# Nanobody changes at the surface of an acylphosphatase

Target, an acylphosphatase from Actinomycetes: MPAPCASRARARRAPPRRRAGPVAEVRAVVSGVVQGVGFRWWTARRCEQLGLSGGGENQVDGTVLVRASGDAAACEQLLADLRDGTAGRPGVVEDVVSQPLG

Starting nanobody (VHH): QVQLVESGGGLVQPGGSLRLSCAASGFTFSRYEMGWFRQDPGKEREFVAALNPSGTSIAYADSVKGRFTISRDNAKNTLYLQMNNPKPEDTAVYYCARFVSRLEGGLKVFQFYWGQGTQVTVSS

A model of the two together, with the target as the first chain:
């Protein structure tokens, strides 16, 4: 008995705070045609879908800094999605420079 | 409470035009980034267009650039999507979205608020 549409536009609560399992952080600088094309919106949506807290921030040099935190497996998936893309990811990613998860 | 109500969807011929509207209430509309997403059944929602609070910084997905125009009227609390020269691949449910950020433990966290969507069907 889900009531998805009954609370339409009602704020979807932020996902529960971090799960108890291993917590990792993503810090990745994404280069390419990534500003002004909706990439930050896609990144934030992807974080939401993966249960991560975070998103992207435009940098003055034209890159997007992606920061996120949460389950280690979800962080790995976010990095893979940044590098390989998903259907409907806007822009063109030319490079992803990330710190090791940890 | 935040409400986003899309309208203007329907059947349109390829090469025609259609204008979607999103009426917003329950928040100070002029302070928020707003956007449109779309979704085919069984697929993830994909980004279409977004703009900043003043409407001066605009982003489009490559697939719609040059054909769709996003705009907002802050006096009427309404977001628009003008769809010119639609193609069959533009057939989808179109969702209005509010995009917000806040700091949580020093990390900027982003959240989406969604409308219920309006169906656009581009006939062949």
């Amino acid at each position: 008995m889900p009531a998805p549409c009954a609370s339409r536009a009602r704020a979807r609560r932020a996902p529960p705070r971090r799960r108890a399992g291993p917590v990792a952080e993503v810090r990745a600088v994404v280069s390419g045609v990534v500003q002004g094309v909706g990439f930050r919106w896609w990144t934030a949506r992807r974080c939401e879908q993966l249960g991560l807290s975070g998103g992207g921030e435009n940098q003055v040099d034209g890159t997007v800094l992606v920061r996120a935190s949460g389950d280690a497996a979800a962080c790995e998936q976010l990095l893979a999605d940044l590098r390989d893309g998903t259907a409907g990811r806007p822009g063109v990613v030319e490079d992803v420079v990330s710190q090791p998860l940890g | 409470q935040v409400q986003l109500v899309e309208s203007g969807g329907g059947l349109v011929q390829p090469g025609g035009s259609l204008r979607l509207s999103c009426a917003a209430s329950g928040f100070t509309f002029s302070r928020y980034e707003m956007g449109w997403f779309r979704q085919d059944p069984g697929k993830e929602r994909e980004f279409v267009a977004a703009l900043n609070p003043s409407g001066t910084s605009i982003a489009y997905a490559d697939s719609v650039k040059g054909r769709f125009t996003i705009s907002r009227d802050n006096a009427k609390n309404t977001l628009y999507l003008q769809m010119n020269n639609p193609k069959p691949e533009d057939t989808a449910v179109y969702y209005c979205a509010r995009f917000v950020s806040r700091l949580e433990g020093g990390l900027k966290v982003f959240q989406f608020y969604w409308g219920q969507g309006t169906q656009v069907t581009v006939s062949s």

The site spans a target helix carrying R40, W41, A44 and R45, the G36–G38 loop just before it, and nearby strands at S53–E57 and R67–S69. In the starting design, binder F37, F47, A50, F99 and F112 gather around target W41, while binder CDR3 residues 107–110 lie against the strands. Binder E33 and E44 form salt bridges with target R40 and R46, respectively.

Every structure and every verdict on binding here is computed, not measured. Numbering is sequential along each chain and follows no antibody scheme. Each trial makes one change to the reference, the best design so far, and is compared with it.

## Trial 1: F to G at position 112

Binder F112, in CDR3, rests against W41, A44 and R45 of the target helix. With glycine there, the modelled interaction gets weaker, and the starting design remains the reference.

The variant has no reliable placement on the target. Losing the ring probably leaves a gap against the helix, and glycine may also loosen the loop.

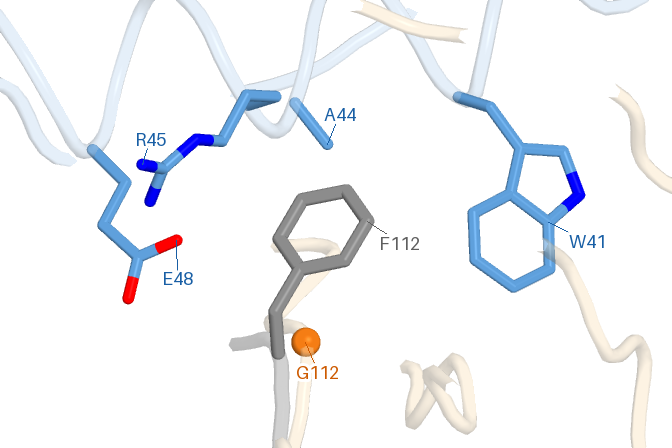
F to G at binder position 112, with the old side chain in gray, the new residue in orange and target W41, A44, R45 and E48 in blue. Only one of the repeated predictions is pictured each time, with dashes for its possible hydrogen bonds; some don't hold up in repeat predictions, and the text doesn't count them.

## Trial 2: E to T at position 33

In CDR1, binder E33 forms the salt bridge with target R40. Predicted affinity falls sharply with threonine, and the change is dropped.

No dependable binding arrangement emerges. Threonine is shorter and uncharged, so the likely cost is the charge pairing with R40.

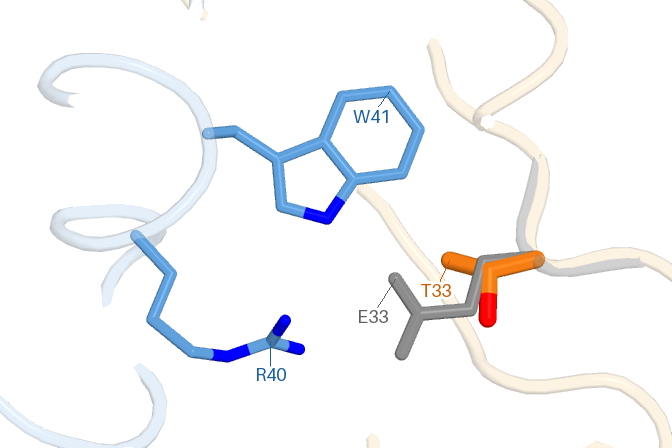
E to T at binder position 33, overlaid on the reference pose beside target R40 and W41.

## Trial 3: E to R at position 104

Binder E104, in CDR3, only grazes target S53. Reversing its charge leaves predicted affinity about level, so the reference stands.

The arginine finds no lasting partner on the target, which suggests that charge matters little at this position.

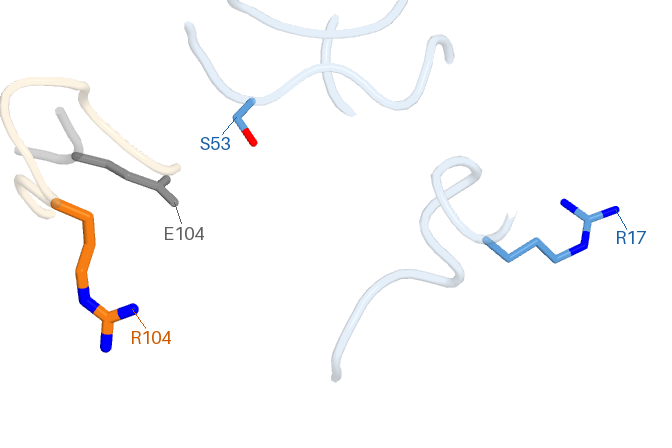
E to R at binder position 104, with target R17 and S53.

## Trial 4: A to S at position 59

Binder A59, in CDR2, sits against G36 and V37 of the target loop. The modelled interaction is essentially unchanged with serine, and alanine stays.

S59 touches G36 but no longer V37. A hydroxyl on such a small side chain seems to offer this nonpolar patch nothing extra.

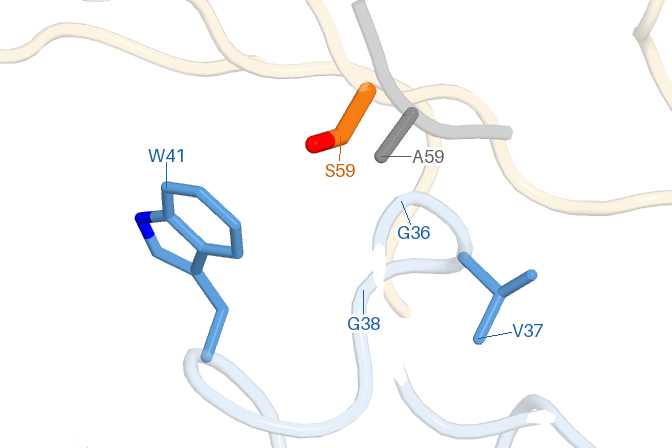
A to S at binder position 59, with target G36, V37, G38 and W41.

## Trial 5: A to I at position 59

The same alanine, next to target G36 and V37, now becomes a larger, branched hydrophobic residue. This is predicted to boost binding, and the variant becomes the reference.

I59 touches the same loop residues and probably fills the space beside them better. Elsewhere, the backbone of binder G106 gains a hydrogen bond to target R67, binder F110 forms a backbone-to-backbone hydrogen bond with target G54, and binder F112 reaches target E48. Some of the benefit may therefore come from CDR3 settling more snugly.

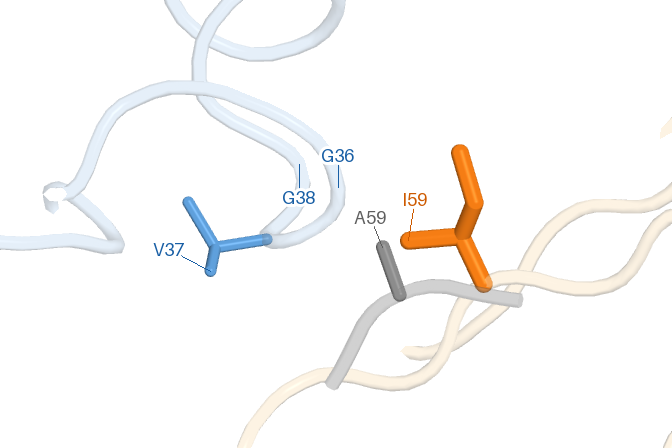
A to I at binder position 59, with target G36, V37 and G38.

## Trial 6: Y to F at position 113

Binder Y113, in CDR3, has no consistent contact with the target. Without its hydroxyl, the design is expected to be a weaker binder, so tyrosine is kept.

F113 does not engage the target either, but binder V109 loses its packing with target S53, as does binder F110 with target G54. The hydroxyl may help hold CDR3 in shape.

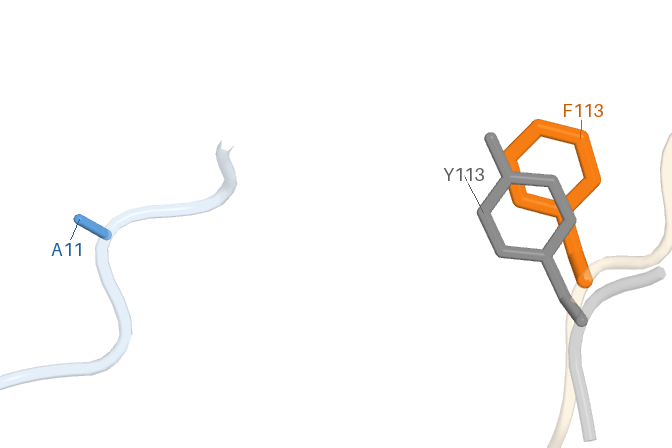
Y to F at binder position 113, with target A11.

## Trial 7: A to W at position 50

The methyl group of binder A50, in CDR2, meets target W41. With tryptophan in its place, the modelled interaction gets much weaker, and the reference holds.

The variant cannot be placed with confidence. Several binder rings already surround W41, and there is probably no room for another.

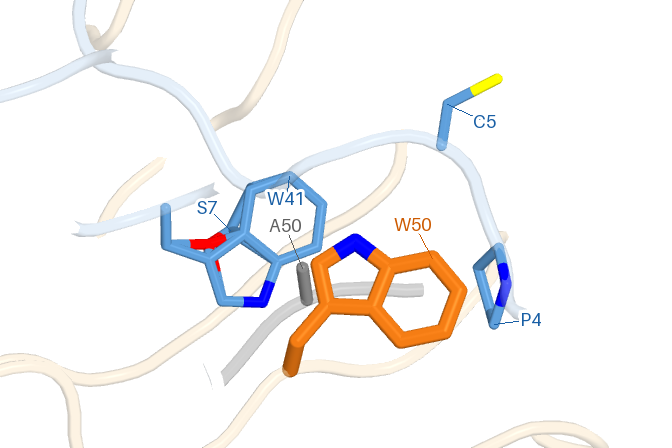
A to W at binder position 50, with target P4, C5, S7 and W41.

## Trial 8: A to V at position 50

Valine is a more modest enlargement of the same alanine against target W41. Predicted affinity drops steeply, and A50 is retained.

Again the pose is uncertain. Both larger residues fare badly, which suggests a fit so close that even a small branch crowds W41 or the binder's own neighbouring residues.

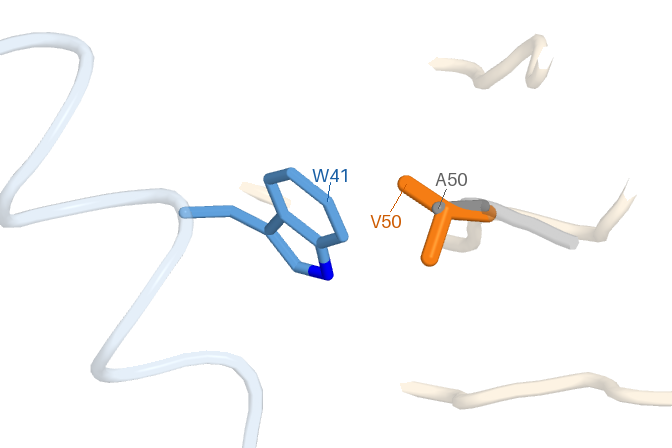
A to V at binder position 50, with target W41.

## Trial 9: I to V at position 59

Binder I59 lies against target G36 and V37, and valine shortens it by one carbon. The change is predicted to diminish binding, so isoleucine stays.

V59 still touches both residues. Isoleucine's advantage over alanine and valine probably lies in how fully it covers this loop, since all three have the same partners.

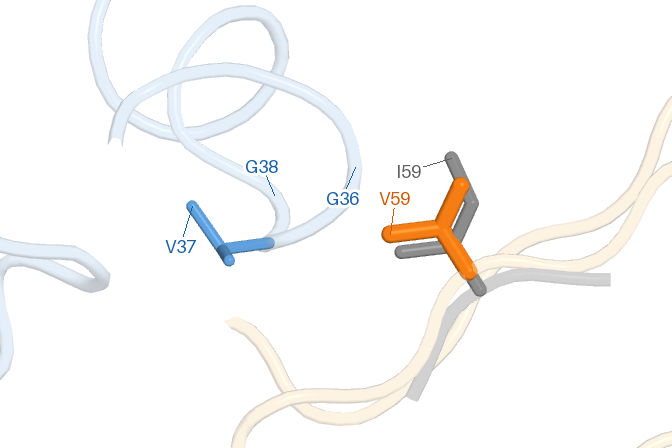
I to V at binder position 59, with target G36, V37 and G38.

## Trial 10: K to R at position 108

In CDR3, binder K108 leans on target E57. Predicted affinity falls with arginine, and the reference keeps lysine.

R108 maintains that contact and adds a salt bridge with E57, so the contacts do not explain the result. A new charge pair in a model does not guarantee a better interface overall.

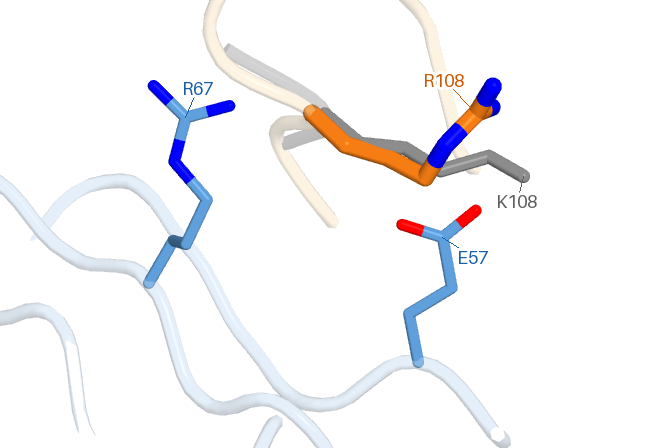
K to R at binder position 108, with target E57 and R67.

## Trial 11: G to N at position 35

Binder G35, in CDR1, makes only marginal contact with target W41. The asparagine variant is expected to be a weaker binder and is set aside.

N35 presses against W41, and binder E33 gains a hydrogen bond to that tryptophan. However, the backbone hydrogen bond between binder F110 and target G54 disappears. Added bulk at the helix may compromise the fit along the strand.

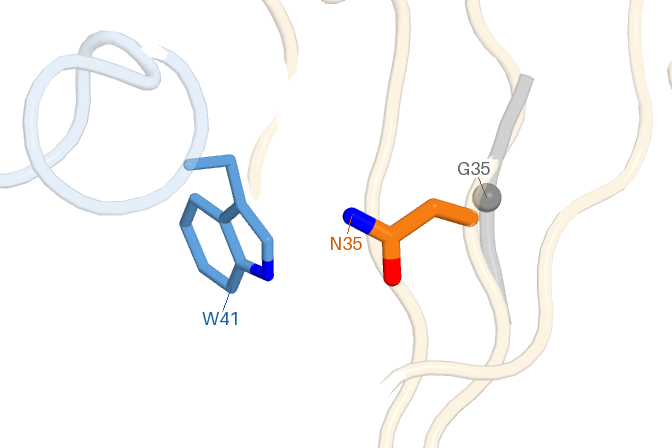
G to N at binder position 35, with target W41.

## Trial 12: Q to Y at position 111

Binder Q111, in CDR3, touches P15 in the target's N-terminal segment. With tyrosine, the modelled interaction gets stronger, and Y111 joins I59 in the reference.

Y111 itself has no persistent target contact. Binder E33 gains a hydrogen bond to target W41, and binder F37 and R45 both come to rest against target R45. Meanwhile, packing is lost between binder F110 and target G54, and between binder F112 and target E48. The benefit looks indirect, perhaps arising from the shape of CDR3.

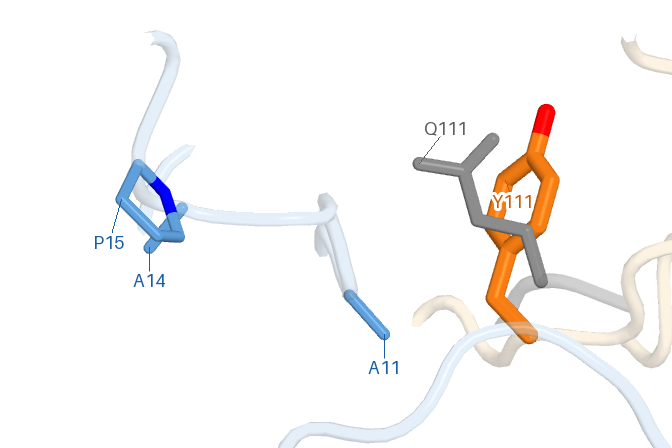
Q to Y at binder position 111, with target A11, A14 and P15.

## Trial 13: Y to L at position 111

Leucine now replaces binder Y111, which has no regular partner on the target. Predicted affinity falls a long way, and tyrosine remains.

No trustworthy pose is found. Tyrosine outperforms both glutamine and leucine, so its ring may support the loop in a way that hydrophobicity alone cannot.

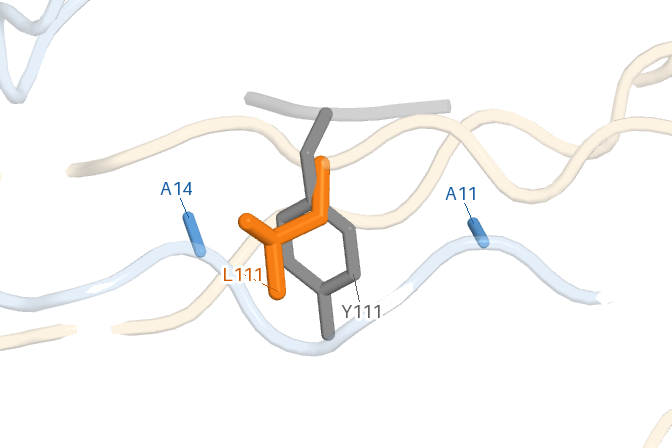
Y to L at binder position 111, with target A11 and A14.

## Trial 14: F to L at position 99

In the reference, binder F99 of CDR3 contacts target R40, W41 and A44. Leucine is predicted to boost binding greatly, and this design becomes the reference.

L99 touches only W41. Binder E33 trades its hydrogen bond to W41 for packing against it, binder F47 meets target P90, and binder F112 regains target E48. Binder R102 also no longer sits near the like charge of target R13. A plausible reading is that the smaller side chain relieves crowding at the helix and lets its neighbours fit better.

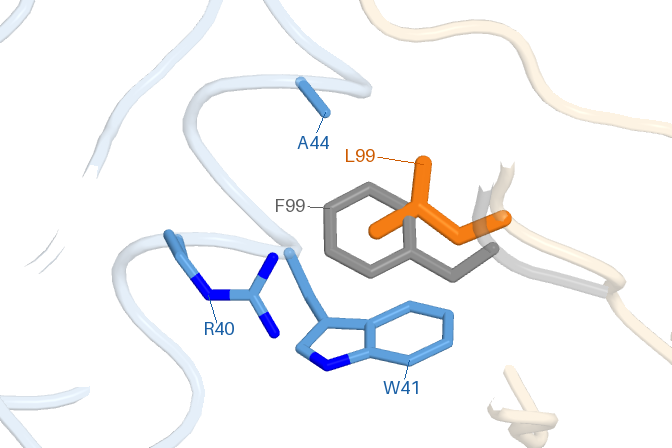
F to L at binder position 99, with target R40, W41 and A44.

## Trial 15: E to P at position 104

Binder E104 has no stable target contact at this stage. The proline variant is expected to be a far weaker binder and is discarded.

P104 has no steady partner either, but the binder shifts on the target. Binder L107 leaves target S53, and binder Y111 loses a contact it makes with target R13 in the reference. Since arginine is tolerated here in trial 3, proline's backbone restriction is a likelier cause than the lost negative charge.

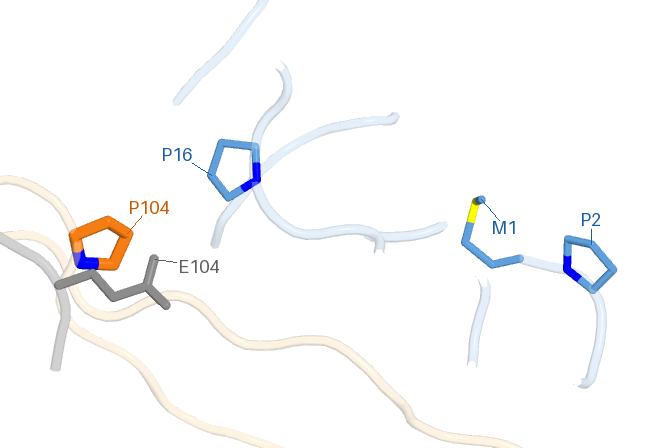
E to P at binder position 104, with target M1, P2 and P16.

## Trial 16: E to Q at position 33

Binder E33 pairs with target R40 and lies against target W41. Glutamine keeps roughly the same shape without the charge. The modelled interaction becomes much weaker, so glutamate stays.

The variant's position on the target is unresolved. Together with the threonine result, this points to the negative charge as the feature that matters.

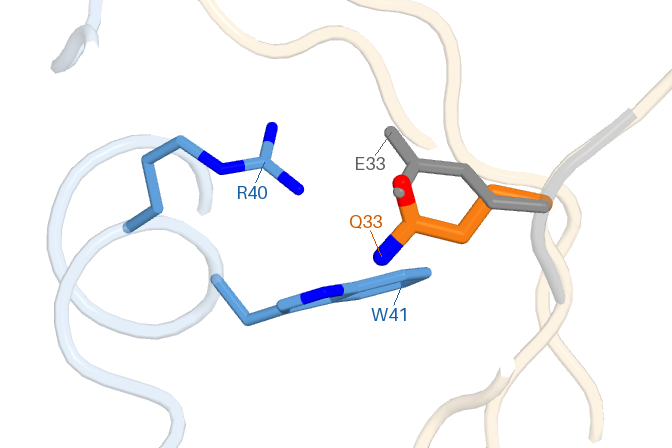
E to Q at binder position 33, overlaid on the reference pose beside target R40 and W41.

## Trial 17: R to M at position 102

Binder R102, in CDR3, just brushes target M1. Predicted affinity hardly moves with methionine, and the reference is unchanged.

M102 makes no sustained target contact, while binder Y113 picks up target P4. The positive charge at 102 appears to contribute little.

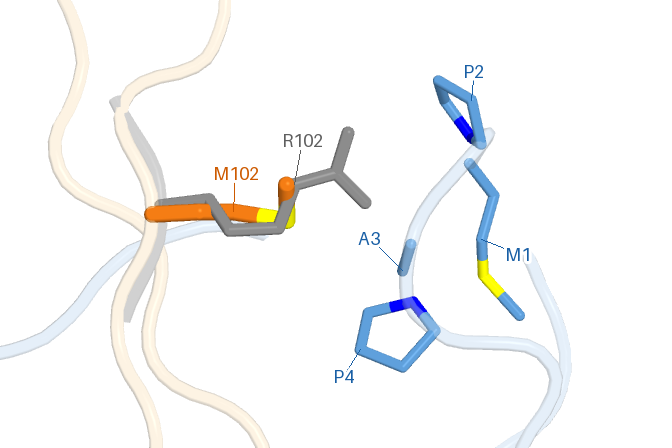
R to M at binder position 102, with target M1, P2, A3 and P4.

## Trial 18: F to E at position 112

Binder F112 covers target W41, A44, R45 and E48. Glutamate is predicted to diminish binding severely, and phenylalanine is kept.

The prediction settles on no convincing pose. Although target R45 offers an opposite charge, a carboxylate here would probably be partly buried and close to target E48. As with glycine, the ring's packing is also lost.

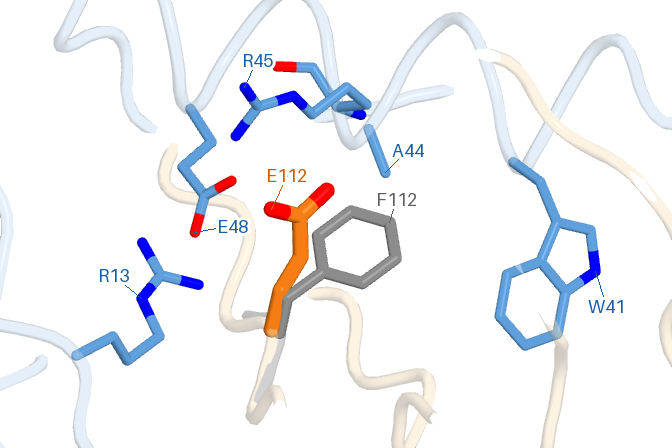
F to E at binder position 112, overlaid on the reference pose with target R13, W41, A44, R45 and E48.

## The final design and what the target favors

The best design is the one from trial 14: QVQLVESGGGLVQPGGSLRLSCAASGFTFSRYEMGWFRQDPGKEREFVAALNPSGTSIIYADSVKGRFTISRDNAKNTLYLQMNNPKPEDTAVYYCARLVSRLEGGLKVFYFYWGQGTQVTVSS

It carries A to I at position 59, Q to Y at position 111 and F to L at position 99. It is expected to be a far stronger binder than the starting design, and its interface is predicted with confidence. The binder framework also meets the target's N-terminal segment, with Q1 against target R8 and A9, and W114, G115 and Q116 at target R10.

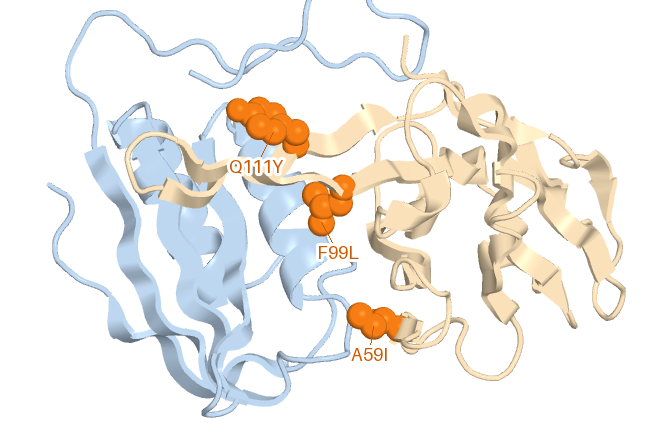
The whole final complex, with the target in pale blue, the binder in pale orange and the side chains that differ from the start as orange spheres.

The predictions favor a close but uncrowded hydrophobic enclosure for target W41. On the binder, that means glycine at 35, alanine at 50, leucine in preference to phenylalanine at 99, and a phenylalanine ring across the helix at 112. Binder F37 and F47 complete the enclosure but are untested. Beside it, the models favor a negative charge at 33 facing target R40, and isoleucine at 59 against target G36 and V37.

Along the target strands, binder residues 106–110 supply packing and backbone hydrogen bonds. Lysine is preferred to arginine at 108, and in the final model it forms its own salt bridge with target E57. Tyrosines are favored at 111 and 113, possibly because they support the shape of CDR3, whereas charge at 102 and 104 seems to matter little.

The predictions argue against adding bulk at binder positions 35 or 50, neutralizing 33, placing proline at 104, and replacing the rings at 111 or 112.